The target is a DUF4864 domain-containing protein from Rhodobacterales.

Target sequence: MRNLISARAFSLVVALALAGPAAAQQAEIAETIQRQMDAFLAEDEGAAFGFASPGIQGLFGTPENFGRMVRDGYPMVWSPGDVRFGKLAERGGLWVQNVYVSDAAGAPHLLEYTMEQIDGRWCIAGVRILEMPEAAV

Starting minibinder sequence: SEENKFTEEDLEKIRKKLVAAAEKVKREYKERKKKGKPVNDEDIEKLFKLLGKIKNPVDVMEAIYQIPRIANEQ

Every gain, loss or tie described here is a computational estimate, as is every structure, and none has been measured.

The first round changes the binder's Lys5 to Leu and Tyr65 to Phe. The variant underperforms the starting design in silico. Lys5, in a loop, only grazes target Arg68 and Asp72, while Tyr65, in helix 3, rests against target Arg128. Both mutations remove a polar group, but the variant cannot be placed on the target with confidence, so its contacts offer no explanation. Neither is kept.

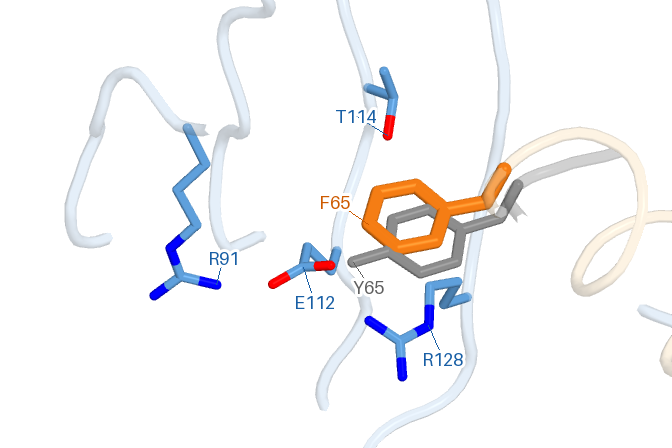
Binder Tyr65 to Phe near target Arg91, Glu112, Thr114 and Arg128, with the old side chain gray, the new one orange and target residues blue. Each close-up shows one of several predicted models, with close polar atoms joined by dashes; the discussion ignores those that don't recur across predictions.

Next come Leu11 to Ile and Ala20 to Lys, both in the binder's helix 1. This pair outperforms the starting design in silico. Neither position holds a steady contact with the target before or after, so the interface does not account for the gain. An effect on the helix itself is possible. Both mutations carry forward.

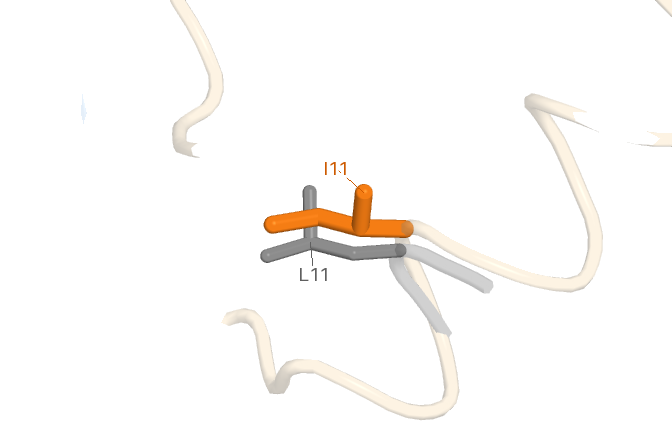
Binder Leu11 to Ile, with no target residue close enough to draw.

Glu3 to Ala, in the binder's opening loop, performs about as well as the best design so far. The glutamate merely brushes target Arg68, and alanine makes no lasting contact. Opposite charges can attract, but this fleeting encounter seems to contribute little. Glu3 stays.

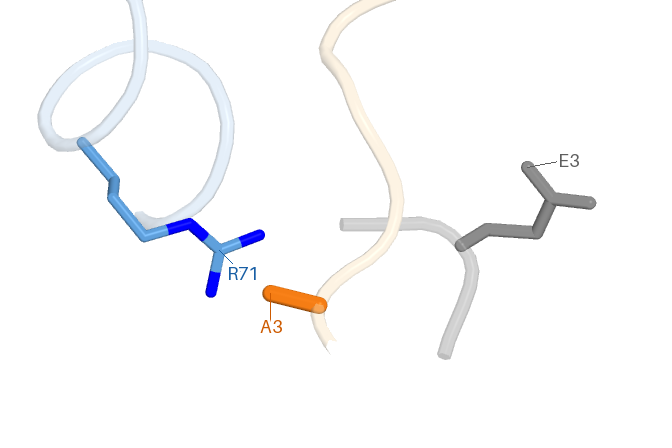
Binder Glu3 to Ala near target Arg71, with the old binder laid onto the new pose.

The fourth round combines Tyr65 to Glu with Glu73 to Ser, and the computed result is essentially unchanged. Glu65 still lies against target Arg128 and adds a hydrogen bond to target Thr114, but it sits near the like charge of target Glu112. Loop position 73 skims target Gly92 either way. Elsewhere, binder Pro68 meets target Leu94 and binder Arg69 hydrogen-bonds to Thr114, while binder Glu62 loses its salt bridge to Arg128. These gains and costs may cancel, and the pair is set aside.

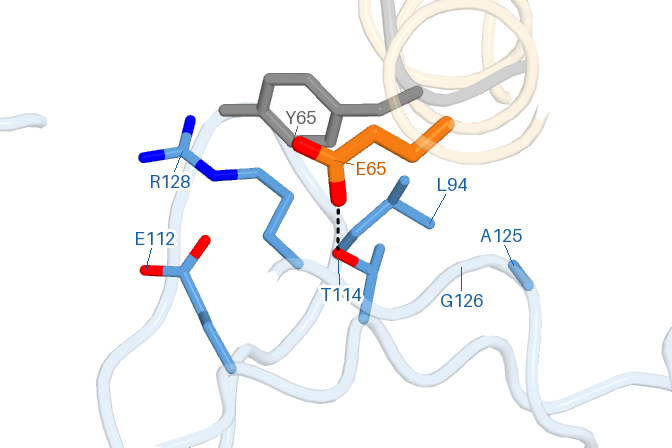
Binder Tyr65 to Glu among target Leu94, Glu112, Thr114 and Arg128.

With Met61 to Gly and Glu62 to Gln in helix 3, the binder underperforms in silico. Met61 fills the space among target Phe60, Met69, Tyr74 and Gly126, whereas glycine hardly reaches Tyr74 and Val127. Gln62 still leans on target Arg128 but lacks the charge for a salt bridge. Emptying a hydrophobic site is a plausible cause, although the two mutations are not separated here. Both are dropped.

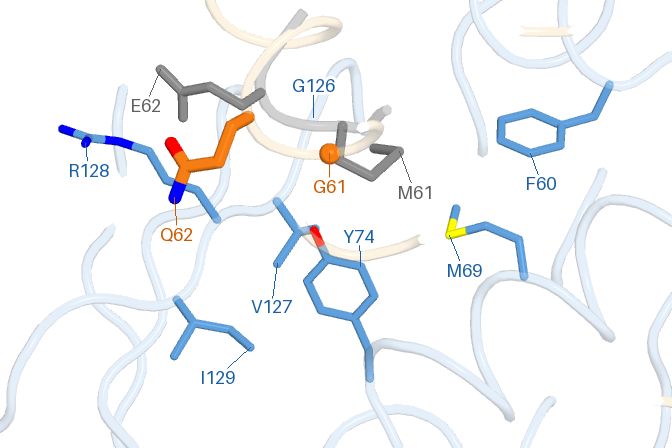
Binder Met61 to Gly and Glu62 to Gln beside target Phe60, Met69, Tyr74 and Arg128.

Round six changes Asp10 to Tyr and Ile14 to Ser in helix 1. The variant underperforms the best design so far by a wide margin in silico, and no reliable bound arrangement emerges. Beforehand, Asp10 forms a salt bridge with target Arg68 and Ile14 covers target Phe60. Tyrosine lacks the negative charge, and small, polar serine is a poor partner for an aromatic ring. Either could matter, and neither is kept.

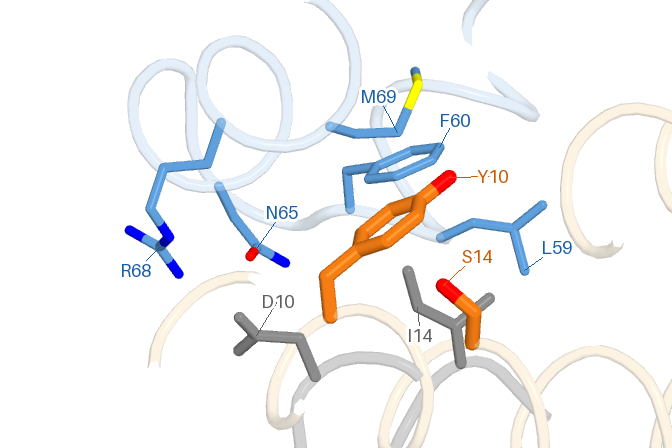
Binder Asp10 to Tyr and Ile14 to Ser near target Leu59, Phe60 and Arg68, with the variant laid onto the earlier pose.

Pro68 to Leu, alone in helix 3, outperforms the best design so far in silico. Proline has no stable contact here, while leucine reaches Ala125 on a target strand, and binder Asn72 settles against target Leu94. Binder Asn4 loses a backbone hydrogen bond to target Arg71, and binder Ile64 leaves target Phe60. The gain probably reflects new nonpolar packing, a more regular helix, or both, since proline cannot donate a backbone hydrogen bond. Leu68 is retained.

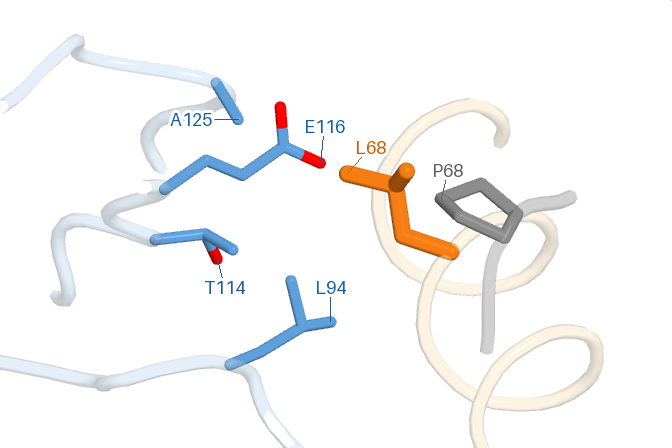
Binder Pro68 to Leu beside target Leu94, Thr114, Glu116 and Ala125.

The following round swaps Ile14 to Val and Val60 to Ile, and the pair outperforms the best design so far in silico. Val14 keeps the packing against target Leu59 and Phe60, and position 60, in helix 3, still only grazes target Phe60. Binder Asp10 loses its salt bridge to target Arg68, and binder Val58 parts from target Gly73. The contacts do not explain the improvement, though they suggest that this salt bridge is dispensable. Both mutations carry forward.

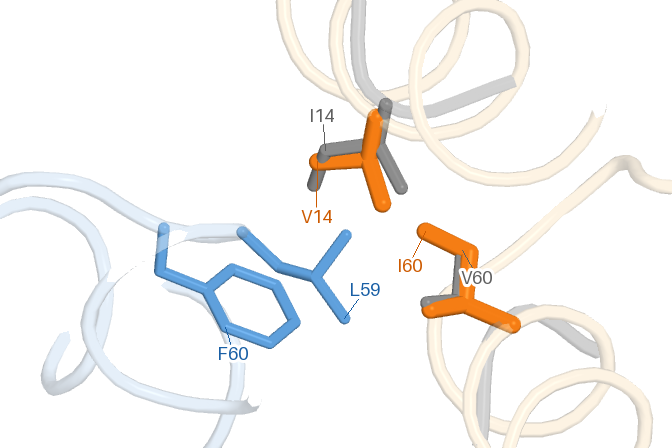
Binder Ile14 to Val and Val60 to Ile next to target Leu59 and Phe60.

Lys5 to Leu returns, now with Asp10 to Gly. In silico, the combination underperforms. Leu5 remains in marginal contact with target Asp72, and Gly10 gives up the aspartate's faint touch on target Asn65. Such small changes explain little. Glycine may loosen helix 1, or the lysine's charge may be useful near Asp72; both variants carrying Leu5 have fallen behind, but neither isolates it. The pair is discarded.

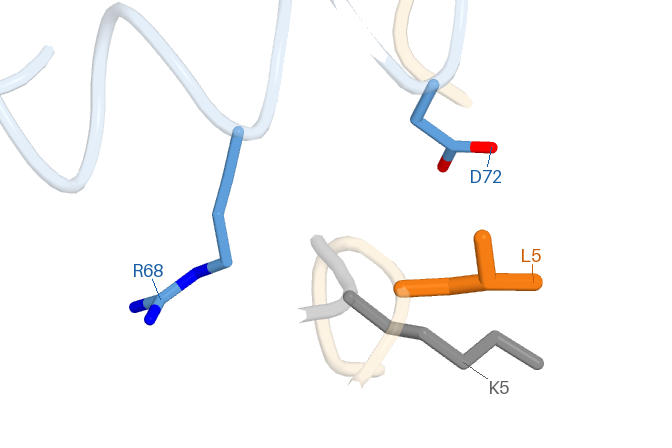
Binder Lys5 to Leu near target Arg68 and Asp72.

Round ten pairs Ile60 to Gly with Tyr65 to Lys. This variant heavily underperforms in silico and has no dependable position on the target. Ile60 has little contact with target Phe60 to lose, but glycine could destabilize helix 3. Lysine would also put a positive charge where Tyr65 lies against the positive target Arg128. Both explanations are conjecture, and the best design so far stands.

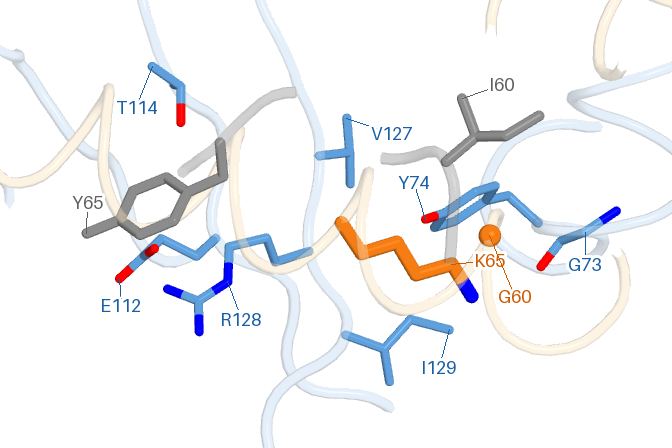
Binder Tyr65 to Lys and Ile60 to Gly near target Tyr74, Glu112 and Arg128, with the variant laid onto the earlier pose.

When Phe6 to Glu is combined with Arg69 to Asn, the binder underperforms sharply in silico. From its loop, Phe6 nestles among target Phe60, Asn65, Arg68, Met69 and Asp72, with a backbone hydrogen bond to Asp72. Glu6 keeps none of this. Position 69 loses only glancing contacts with target Gly92 and Leu94, and binder Leu68, which by now also reaches Leu94, slips off it. A charge in place of the phenyl ring is the likelier cause. Neither mutation is kept.

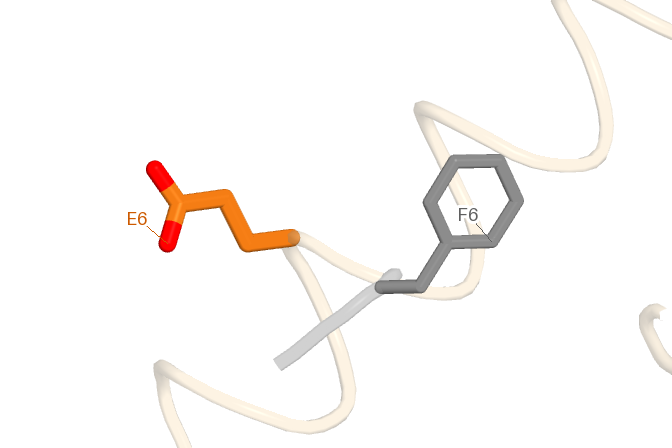
Binder Phe6 to Glu, with the old binder laid onto the new pose and no target residue close enough to draw.

Phe6 to Met with Tyr65 to Trp comes out level with the best design so far. Methionine touches less of the target than phenylalanine but preserves the packing on Phe60 and Met69 and the backbone bond to Asp72. Trp65 lies against target Arg128 as tyrosine does, and binder Glu3 and Asn4 gain hydrogen bonds around target Arg71 and Asp72. Position 6 apparently accepts another large nonpolar side chain, at least in this pairing. Phe6 and Tyr65 remain.

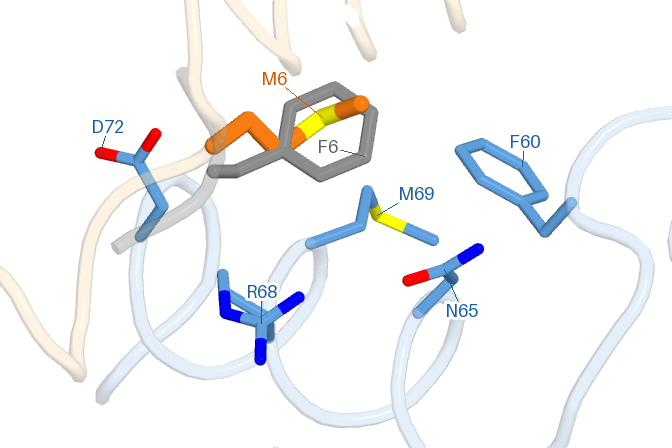
Binder Phe6 to Met among target Phe60, Asn65, Arg68, Met69 and Asp72.

Val58 to Ile and Asn72 to Thr, both in helix 3, make no appreciable difference in silico. Ile58 keeps target Tyr74 and extends to Ile129. Thr72 stays on target Leu94 and adds a hydrogen bond to the backbone of target Gly92. Extra contacts evidently need not yield a better design, and the pair is not adopted.

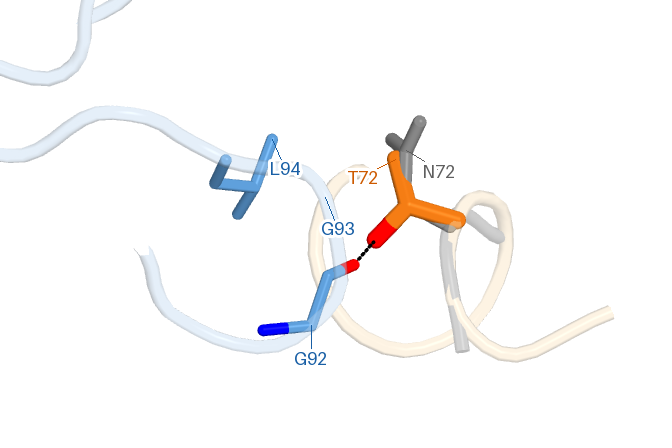
Binder Asn72 to Thr beside target Gly92, Gly93 and Leu94.

Shortening Glu62 to Asp also leaves the computed performance about the same. Aspartate retains the charge but scarcely reaches target Arg128, and the salt bridge disappears. As a lone mutation, it suggests that the bridge adds little. Glu62 stays.

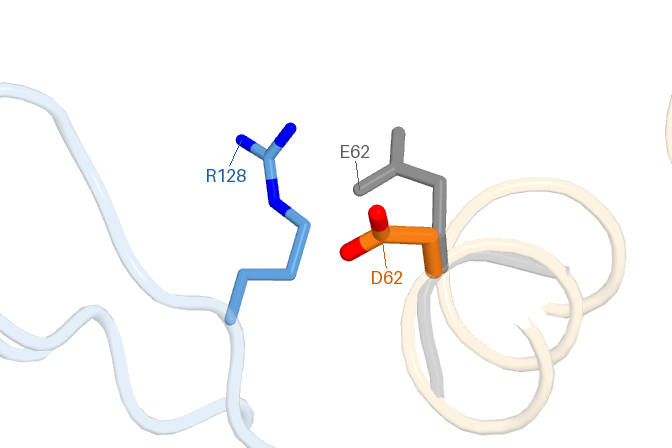
Binder Glu62 to Asp next to target Arg128.

Round fifteen introduces Leu18 to Tyr and Leu68 to Phe. The result underperforms markedly in silico. In helix 1, Tyr18 loses the leucine's hold on target Leu59, and binder Val14 comes away from Leu59 too. Phe68 keeps target Leu94 and Ala125. A few contacts appear elsewhere, including the bridge from binder Asp10 to target Arg68. The bulkier tyrosine may disturb packing around Leu59, though Phe68 could share the blame. Both leucines remain.

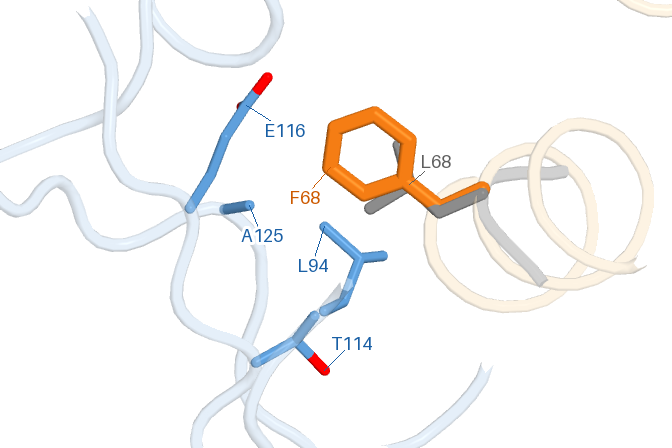
Binder Leu68 to Phe beside target Leu94, Thr114, Glu116 and Ala125.

Phe6 to His together with Met61 to Val strongly underperforms the best design so far in silico. The more polar histidine only brushes target Arg68, losing the packing and the backbone bond to target Asp72. Short, branched Val61 touches target Tyr74 and Val127 but no longer Phe60 or Gly126. Both positions thus let go of target Phe60, which may explain the size of the drop. The pair is rejected.

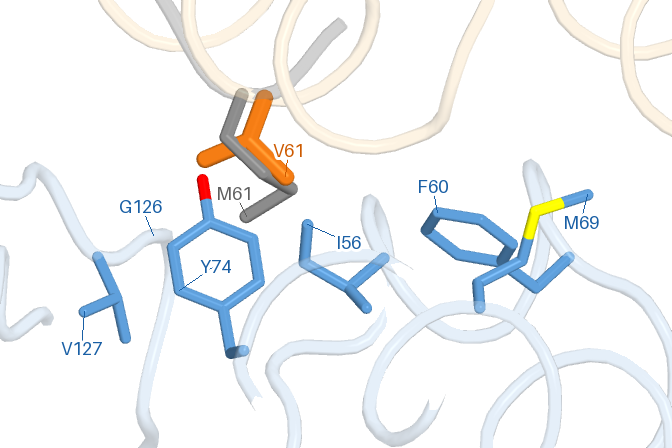
Binder Met61 to Val among target Ile56, Phe60, Met69, Tyr74, Gly126 and Val127.

Asp41 to Glu and Ile64 to Val roughly match the best design so far in silico. Position 41, in helix 2, has no steady target contact in either form. Val64 only skims target Ile56, Leu59 and Ala125, where isoleucine packs firmly against the first two. Binder Met61 gains contact with Ile56, perhaps compensating. Neither mutation carries forward.

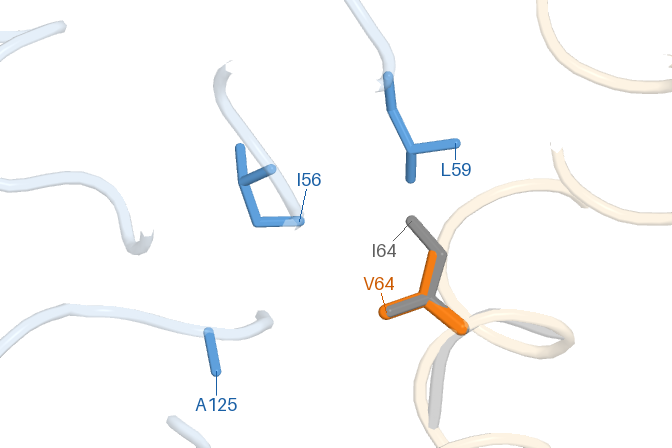
Binder Ile64 to Val near target Ile56, Leu59 and Ala125.

Glu62 to Ala performs on a par with the best design so far. Alanine has no lasting contact with target Arg128, and binder Met61 loses its contact with target Phe60, so that contact alone seems expendable. This again suggests that the salt bridge is optional, and points to Gly61 as the likelier problem in round five. Glu62 is left in place.

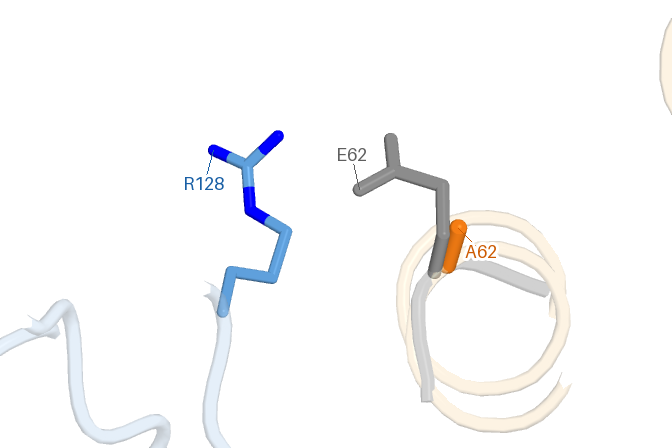
Binder Glu62 to Ala next to target Arg128.

The best design overall is the one from round eight, carrying Leu11 to Ile, Ile14 to Val, Ala20 to Lys, Val60 to Ile and Pro68 to Leu. It far outperforms the starting design in silico, and its interface is predicted with confidence.

Final sequence: SEENKFTEEDIEKVRKKLVKAAEKVKREYKERKKKGKPVNDEDIEKLFKLLGKIKNPVDIMEAIYQILRIANEQ

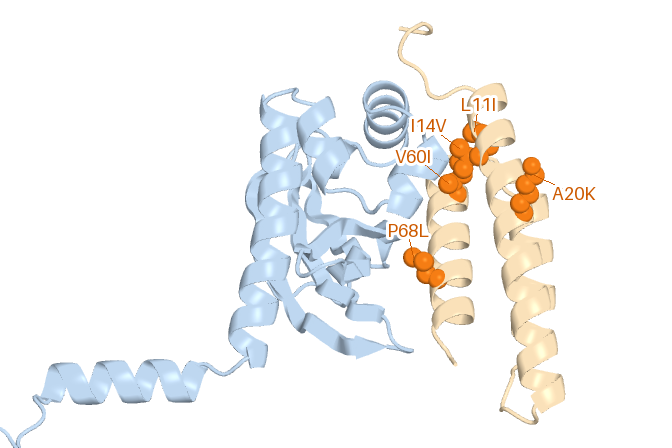
The whole final complex, with the target pale blue, the binder pale orange and side chains that differ from the start as orange spheres.

The predictions favor a binder that covers this target's nonpolar surface with well-fitted hydrophobic side chains. Binder position 6 suits Phe, or possibly Met, against target Phe60 and Met69, with its backbone bonded to target Asp72. Position 61 suits a long methionine reaching target Tyr74 and Gly126. Aliphatic residues at binder positions 14, 18 and 64 surround target Leu59, while binder Lys17 hydrogen-bonds to the backbone of target Gly58 and Leu59. Binder Pro57 and Val58 cover target Gly73 and Tyr74, and leucine at position 68 extends the interface to target Leu94 and Ala125, the only gain traced to a single mutation.

The salt bridges to target Arg68 and Arg128 appear optional, and binder position 65 tolerates Tyr, Trp or Glu in the combinations tried. The predictions argue against polar residues at binder positions 6 and 14, small ones at 61, tyrosine at 18, lysine at 65 and glycine within the contacting helices, although each of these warnings comes from paired mutations.